# Side-chain swaps in a minibinder against release factor glutamine methyltransferase

The site on release factor glutamine methyltransferase posed a problem of mixed chemistry. Several acidic side chains lay close to a proline, tyrosines and a loop carrying both methionine and basic residues. A binder had to cover nonpolar surface there without leaving the neighboring charges stripped of water and unpaired.

Target sequence: MKTIANALSFFENRLKFVYNADELNTVKYLVLSDLFNLSKAQLRAFTDRELNNEQWQLLEQIIAELKTGKPVQYVLGHTEFYGLPFKVNSSVLIPRPETEELVEWILSESKKLKIKSQNDLHILDIGTGSGCIPITLKKYLPDADVNGLDISPAALKTAQLNAQLNEVDVKFIEGDILNPNMARSNSSKTGGFELYDIIVSNPPYVTEHEKGEMKDNVLSFEPHLALFVPDNDPLVFYTAIADFALKKLQPGGLLFFEINENLGKQTVEILYHKLLKNIELRKDMRGKDRMIKAQK

Starting binder, a helical design of 75 residues: MTERERELREFFEMFERFEAKLRAIPLGDYAAAKRLVRRFLRYYERDFISLAMENDPGFVVRYNGAVAEKLGRRR

Co-folded model of the target and the binder:
């Protein structure tokens, strides 16, 4: 009754109406591999192996959580971003694959800046959440000074655990980027508001109108502060961050955004009217407007 | 065109962009190739994989061939 074969069948039977067949198969092996610390091949090879009562209870608890629609990343408490492990919970947005493309672009541009500069780069991520952007940047640019800013103390606690998990030193700063005094803060008192070579942000950009089109599990489980903006000011974060960047970037420094695919032209226009230069709008692998680079 | 047909068309367009990006990765950069493959698998919605195979039965052969070209020394 309590074998790996029984666990596989039990998982399928309890969740077949929550996931479609392909998704169910993927989630099944992801969960059971994690729970039992076995590869997919080992799960298939060791089907007669007995499970103890604690293992079976954990399986039942995981299945119960998945039935609520809770994202599997939150149920397991971790995910992968850019080949690196990250802890996640309801206080942070689950890192998205398109955000990896933004990181890849920053790493490419950072190499060009290092060739031109004799100093190590200073990088700030605004709205850092789990810390996936700054921690990944620090991993690939170990000589850079990388900071992460977020309004949420709970998100910053998670980001700090992720920095420890990935064995990198990233300084995390609590602050509200919508506060107009953020750029005036004394850097010695705030622990990181020097001039930066690169500022990056994946801010909230989903409008209230677009919220009605989202899956219930995102609406029910991911933090709304990380996702949503009002319909009448959908680019509020882009405006605030661009103003901050105009004060806090070195001359020739770079500003990177992930953006709302439906508002790419409007976002470019805001940056253009603020006299940022060399504005480039870039598509993701799905062919959607996703990323902007601009220069001070 | 139905919503499902539109989503399938978008999937194969994304697959073509994936193939082009994979081809551009220098031979021997296995870490970059592996990251791109994993990113592609997370991008497409898993519920379309059966539909993609029905529409283009050669999809699995094309996918496996493209991946093996870049990661084949790790077989």
């Amino acid at each position: 009754m309590k074998t790996i074969a029984n666990a596989l069948s039990f998982f399928e039977n309890r969740l077949k109406f929550v996931y479609n067949a392909d998704e169910l198969n993927t989630v099944k092996y992801l969960v059971l591999s994690d729970l039992f610390n076995l590869s997919k091949a080992q799960l298939r090879a060791f089907t007669d192996r007995e499970l103890n009562n604690e293992q079976w209870q954990l399986l039942e608890q995981i299945i119960a959580e998945l039935k609520t629609g809770k994202p599997v990343q939150y149920v397991l408490g971790h995910t992968e971003f850019y080949g690196l492990p990250f802890k996640v919970n309801s206080s942070v947005l689950i890192p998205r694959p398109e955000t990896e493309e933004l990181v890849e672009w920053i790493l490419s541009e950072s190499k060009k800046l290092k060739i031109k500069s004799q100093n190590d780069l200073h990088i700030l991520d605004i709205g850092t959440g789990s810390g996936c952007i700054p921690i990944t940047l620090k991993k690939y640019l170990p000589d850079a000074d990388v900071n992460g800013l977020d309004i949420s103390p709970a998100a910053l606690k998670t980001a700090q655990l992720n920095a420890q998990l990935n064995e990198v030193d990233v300084k995390f700063i609590e602050g509200d980027i919508l506060n107009p005094n953020m750029a005036r803060s004394n850097s010695s008192k705030t622990g990181g508001f020097e001039l930066y070579d690169i500022i990056v942000s994946n801010p909230p950009y989903v409008t209230e109108h677009e919220k009605g089109e989202m899956k219930d599990n995102v609406l029910s489980f991911e933090p709304h502060l990380a996702l949503f903006v009002p319909d009448n000011d959908p680019l509020v974060f882009y405006t605030a961050i661009a103003d901050f960047a105009l004060k806090k970037l070195q001359p020739g420094g770079l500003l990177f955004f992930e953006i709302n695919e439906n508002l790419g032209k409007q976002t470019v226009e805001i940056l253009y009217h603020k006299l940022l230069k060399n504005i480039e709008l870039r598509k993701d692998m799905r062919g959607k407007d996703r990323m902007i680079k601009a220069q001070k | 065109m139905t919503e499902r047909e539109r989503e399938l068309r978008e999937f194969f367009e994304m697959f073509e962009r994936f193939e082009a990006k994979l081809r551009a990765i220098p031979l021997g950069d296995y870490a970059a190739a592996k990251r791109l493959v994993r990113r592609f698998l997370r991008y497409y919605e898993r519920d379309f994989i059966s539909l993609a195979m029905e529409n283009d039965p050669g999809f699995v052969v094309r996918y496996n061939g493209a991946v093996a070209e870049k990661l084949g020394r790790r077989r």

All structures and binding outcomes here were predicted in silico by a model, not measured. Each design was made from the best one so far, called the template, and compared with it.

## 1. Y43N

Predicted affinity fell with Y43N, and the starting binder remained the template. Y43, on binder helix 2, had rested against target P97, E98, M285 and R286 and hydrogen-bonded to E101. Asparagine kept only the P97 packing, although it added a backbone hydrogen bond with target R286, and binder R42 lost its contact with P97. The smaller side chain probably could not span the target's acidic helix and methionine loop as the ring had.

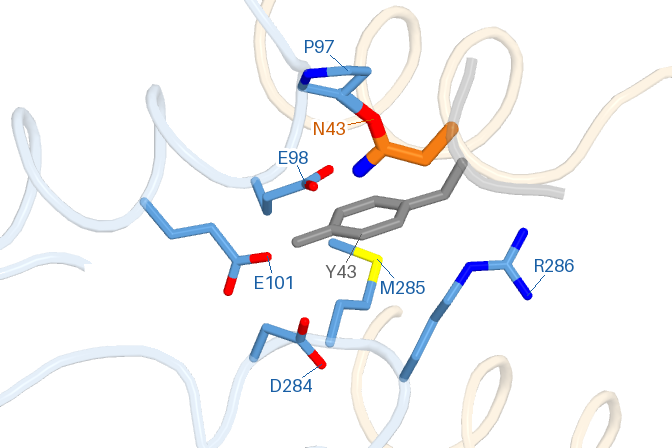
Y43N is shown with the old side chain in gray, the new one in orange, and target residues including P97, E101, M285 and R286 in blue. In every panel, a dashed line is a polar contact in that particular model; the text goes by what most predictions agree on, which may be fewer bonds.

## 2. M14E

The swap M14E was predicted to destabilize the complex and was dropped. On binder helix 1, methionine had lain against target M285 and R286. Glutamate still touched R286 and formed a salt bridge with it, but left M285. Binder R17 also lost its packing on M285, while binder F18 picked up that residue and R39 reached target E101. The new ion pair apparently did not repay the loss of nonpolar contact.

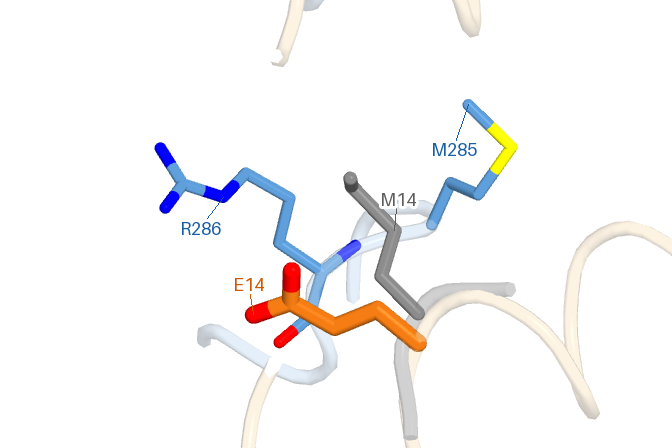
M14E is shown beside target M285 and R286.

## 3. F18N, R39V and R46K

Together, F18N, R39V and R46K gave a large predicted loss, and none was kept. Binder R39, on helix 2, had formed salt bridges with target E100 and E104 and packed against P97, E100 and M285. Binder F18 had only grazed target M285, as R46 had grazed D22 and T26. The new design could not be placed reliably on the target. R39 had the most to lose, but this design alone could not separate the swaps.

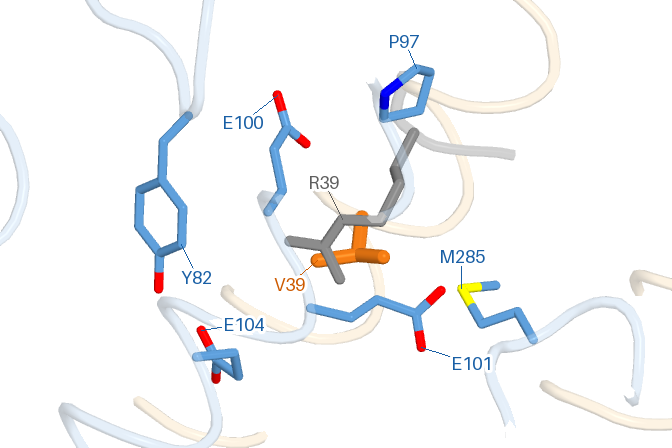
R39V is shown among target P97, E100, E104 and M285.

## 4. R17Y

R17Y was predicted to be severely damaging, so the template stood. From binder helix 1, R17 had packed against target M285 and R286 and hydrogen-bonded to their backbone. Tyrosine retained only the M285 packing, and a salt bridge appeared elsewhere between binder E45 and target K215. Arginine offers several hydrogen-bond donors at the end of a flexible chain, and a rigid phenol was probably a poor substitute for gripping the loop backbone.

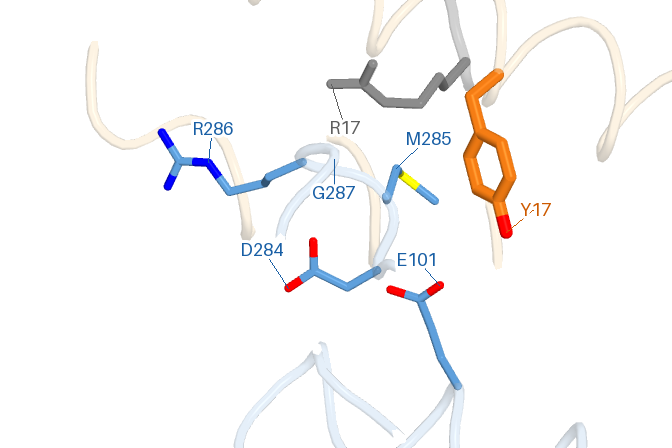
R17Y is shown with target E101 and the loop from D284 to G287.

## 5. R35E, R38K and R39M

Predicted affinity fell sharply with R35E, R38K and R39M, which were all discarded. In the template's helix 2, R35 had leaned on target Y82 and hydrogen-bonded to Y140, R38 had paired with target E80, and R39 with target E100 and E104. No dependable bound structure emerged for the variant. Removing two positive charges and adding a negative one plausibly spoiled the match to this acidic surface, though no single swap could be blamed.

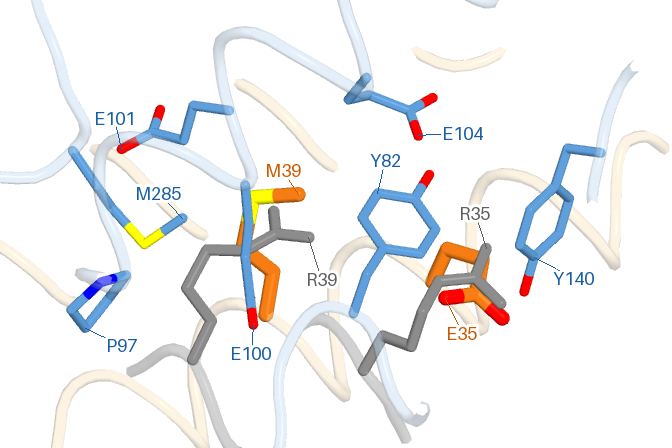
R39M and R35E are shown with target Y82, E100, E104 and Y140.

## 6. R17M

R17M brought a predicted loss and was not adopted. Like tyrosine, methionine at this helix 1 position stayed against target M285 but gave up the R286 packing and the hydrogen bonds to the loop backbone. Both results suggested that nonpolar contact alone was insufficient here. The penalty was smaller than with tyrosine, perhaps because a flexible chain was easier to accommodate, but the contacts did not explain the difference.

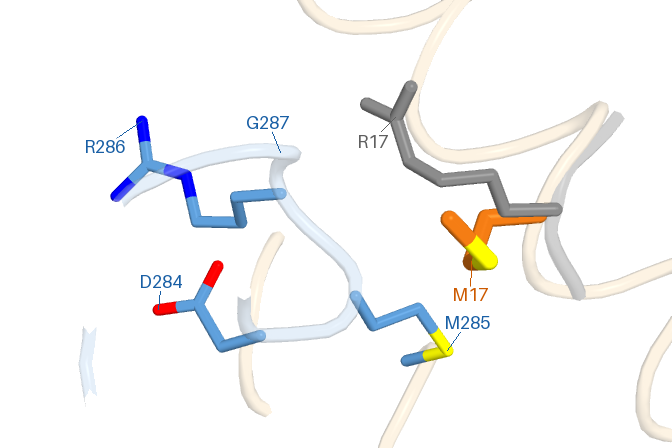
R17M is shown against target D284, M285, R286 and G287.

## 7. M14E, F18V and R46Q

Combining M14E, F18V and R46Q was predicted to destabilize the complex greatly, leaving the template unchanged. Binder M14 had covered target M285 and R286, whereas F18 and R46 had made only glancing contacts. The variant's position was too uncertain to read new contacts from. Since M14E alone had cost less, one or both of the other swaps probably added to the damage, despite their marginal places in the interface.

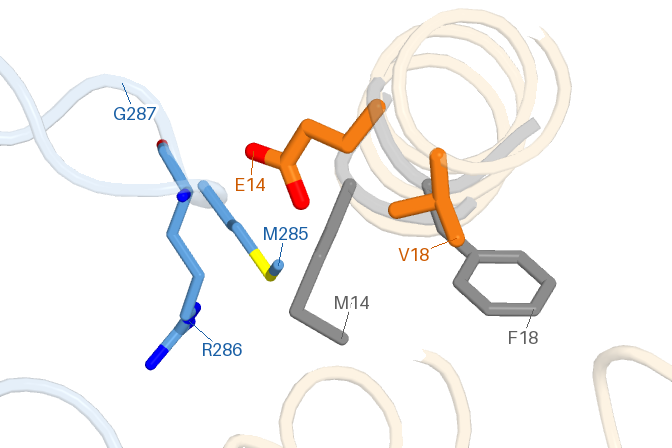
M14E and F18V are shown near target M285, R286 and G287.

## 8. R39V

On its own, R39V produced a large predicted loss and was set aside. The binder arginine's salt bridges to target E100 and E104 were beyond a short, uncharged valine, and the model found no convincing way to dock the design. Valine's low helix propensity may also have contributed. This swap was thus sufficient for a large loss like that of design 3, although its companions there were not shown to be harmless.

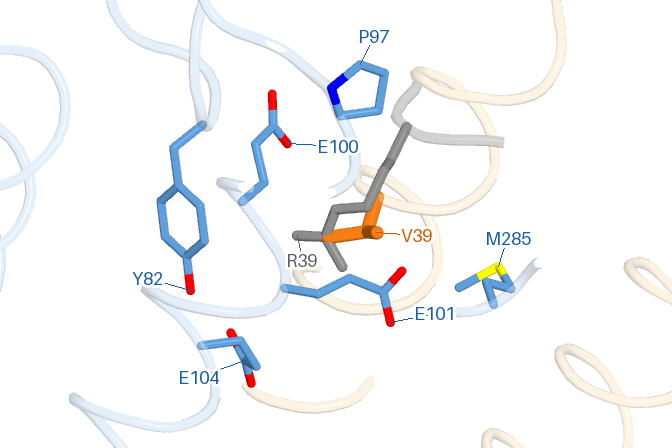
R39V is shown with target Y82, P97, E100, E101, E104 and M285.

## 9. R42K

Predicted affinity rose with R42K, and this design became the template. On binder helix 2, R42 had hydrogen-bonded to the backbone of target E80, touched P97 and formed a salt bridge with E100. Lysine did all of this and added a salt bridge to E80. Meanwhile, binder R38 lost its own bridge to E80, and R39 gained packing on target E101. The compact ammonium group may have fitted between E80 and E100 better than the broad guanidinium.

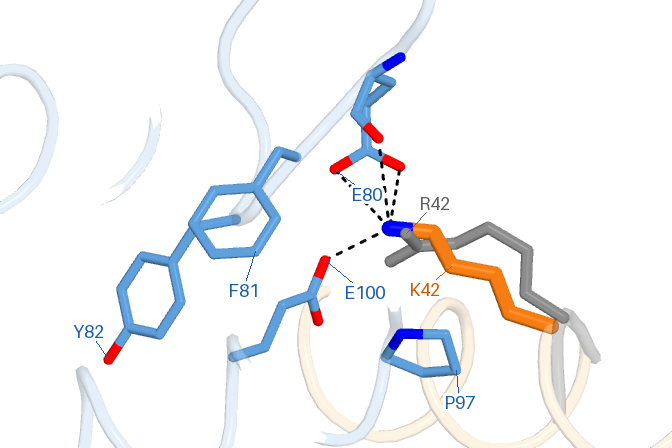
R42K is shown with target E80, F81, Y82, P97 and E100.

## 10. R39F

The swap R39F was predicted to be highly damaging, and arginine was retained. Phenylalanine preserved the packing against target P97, E100 and E101 and added M285, but could not form the salt bridges to E100 and E104. Elsewhere, binder R35 lost its hydrogen bond to target Y140, F40 left target M285 and K42 left target P97, while binder K21 reached M285. Together with R39V, this suggested that position 39 needed positive charge and that bulk could not replace it.

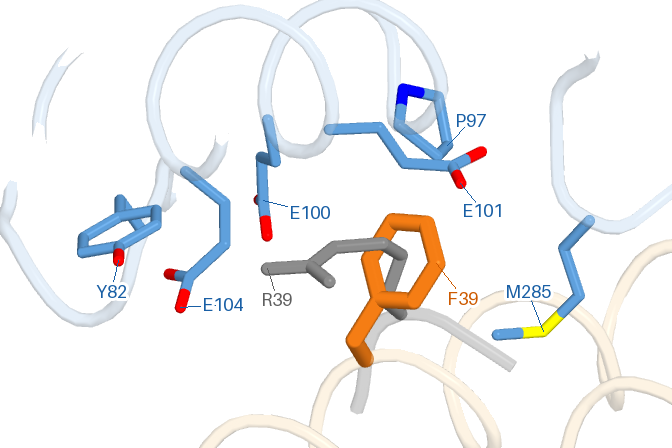
R39F is shown facing target P97, E100, E101, E104 and M285.

## 11. R17Y, K42R and E45D

A steep fall in predicted affinity followed R17Y, K42R and E45D, so none was carried forward. Binder R17 had held the backbone of target M285 and R286, K42 had linked target E80 and E100, and E45 had just brushed target T26. The new complex could not be modelled with confidence. Tyrosine at 17 and arginine at 42 had each fared worse in single comparisons, which could account for the result, and the effect of E45D remained unknown.

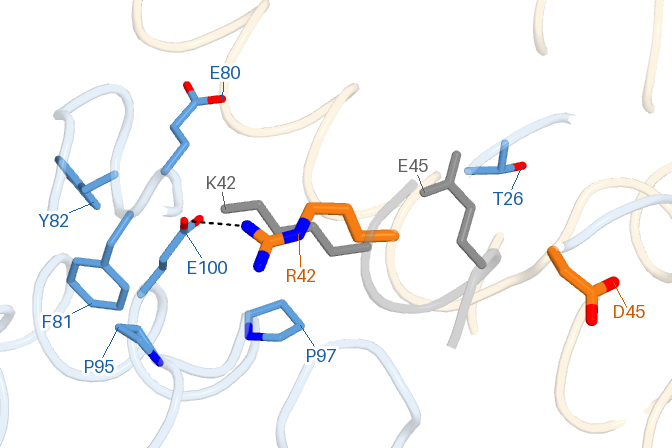
K42R and E45D are shown with target T26, E80, P97 and E100.

## 12. R17T, R35A and K42H

R17T, R35A and K42H were together predicted to destabilize the complex strongly and were rejected. They replaced the binder side chains that had reached the target's M285 loop, Y82 and Y140, and E80 and E100, respectively. No trustworthy binding geometry remained. Threonine and alanine are short and histidine is mostly uncharged at neutral pH, so lost reach and charge were likely causes, in unknown proportions.

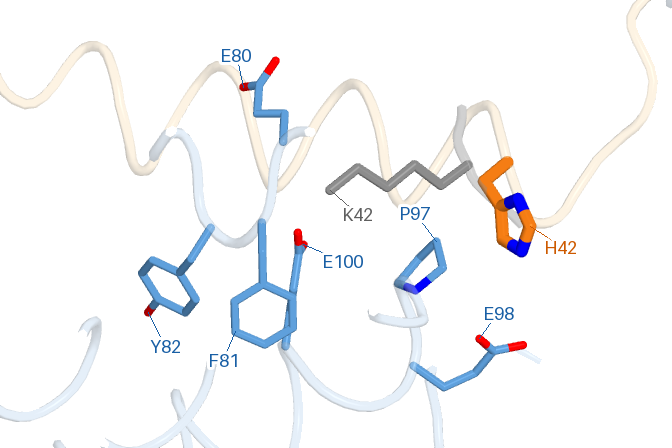
K42H is shown near target E80, P97, E98 and E100.

## 13. S50E

With S50E, predicted affinity fell, and the template kept its serine. This residue on binder helix 3 had made only faint contact with target D22 in the template. Glutamate placed a negative charge close to that aspartate, and binder R39 lost its packing on target E101. Repulsion between the carboxylates was the simplest reading.

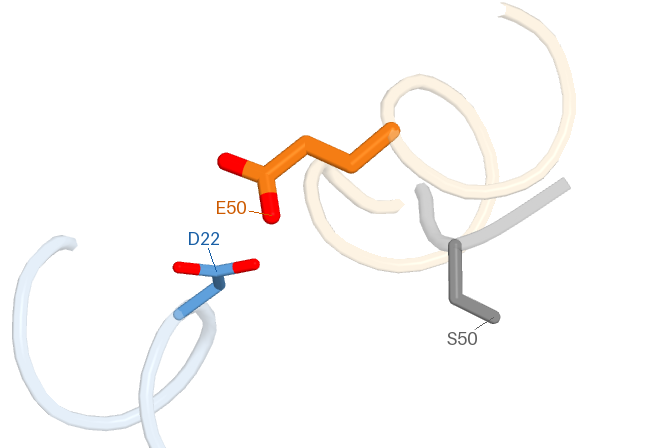
S50E is shown beside target D22, with the old binder superimposed on the new pose.

## 14. L36V, F48P and L51G

The set L36V, F48P and L51G was predicted to be advantageous, and all three joined R42K in the template. Binder L36, on helix 2, had skimmed target M285, and F48, in a loop, had skimmed target R286. Neither replacement made lasting contact. On helix 3, L51 had lacked a steady partner, whereas G51 formed a backbone hydrogen bond with target D22. Binder E54 also came near D22, a potentially repulsive pairing. Proline and glycine may have repositioned the start of helix 3, but the credit belonged to the set as a whole.

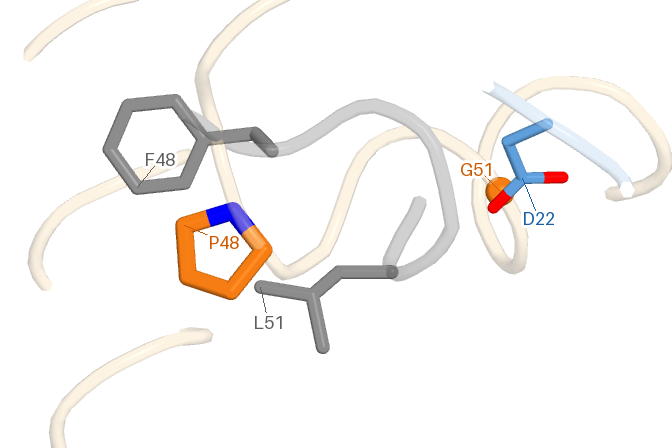
L51G and F48P are shown with target D22, with the old binder overlaid on the new pose.

## 15. K42G, G51L and A52T

K42G, G51L and A52T gave a predicted loss and were not kept. Glycine at binder position 42 lost the lysine's bonds to target E80 and E100 and scarcely reached P97. Binder R38 moved against target E80, and R39 lost its packing on target E101. L51 kept the backbone hydrogen bond with target D22, which therefore did not require glycine, and position 52 made no stable contact before or after. The missing lysine was the likeliest cause, though it was not tested alone.

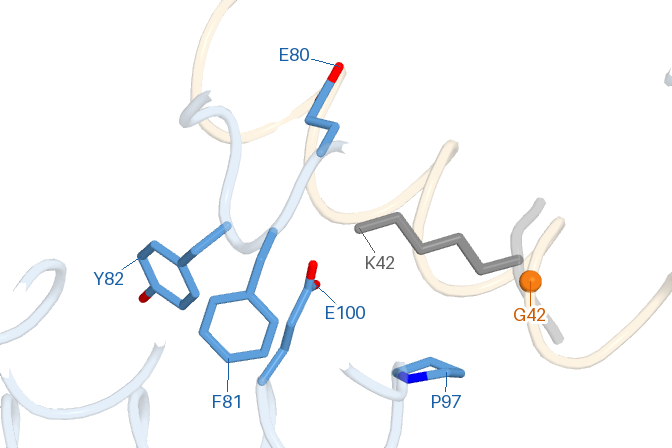
K42G is shown with target E80, F81, Y82, P97 and E100.

## The resulting binder

Design 14 was the best overall. It carried L36V, R42K, F48P and L51G, with a confidently modelled interface and a large predicted gain over the start.

Final sequence: MTERERELREFFEMFERFEAKLRAIPLGDYAAAKRVVRRFLKYYERDPISGAMENDPGFVVRYNGAVAEKLGRRR

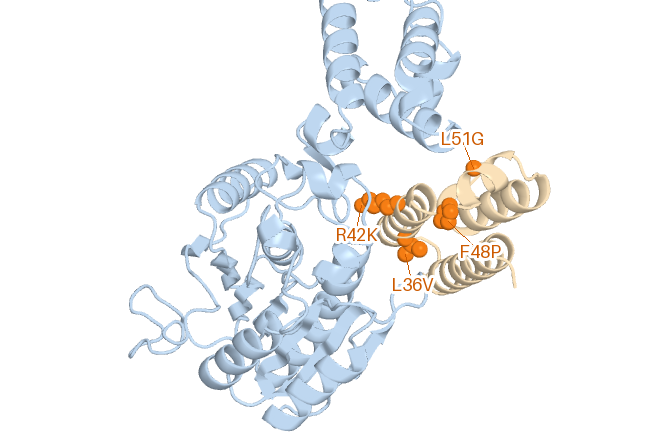
The final complex is shown with the target in pale blue, the binder in pale orange, and side chains that differ from the start as orange spheres.

## What the target wanted from a binder

The predictions favored long, positively charged side chains on binder helix 2, facing the target's glutamates. The clearest cases were arginine at 39, paired with target E100 and E104, and lysine in preference to arginine at 42, between target E80 and E100. Binder R35 met target Y82 and Y140, though it was only changed in combinations. In the final model, binder K21 and R46 added salt bridges to target E104 and E98.

Around target M285 and R286, the predictions favored packing combined with hydrogen bonds: nonpolar methionine at binder position 14, arginine at 17 to hold the loop backbone, and tyrosine at 43 to reach across to target E101. Valine, proline and glycine at 36, 48 and 51 were supported only as a group.

The changes to avoid, by these predictions, were uncharged replacements at binder positions 17 and 39, even bulky ones, a small side chain in place of Y43, and glutamate at 14 beside target M285 or at 50 beside target D22.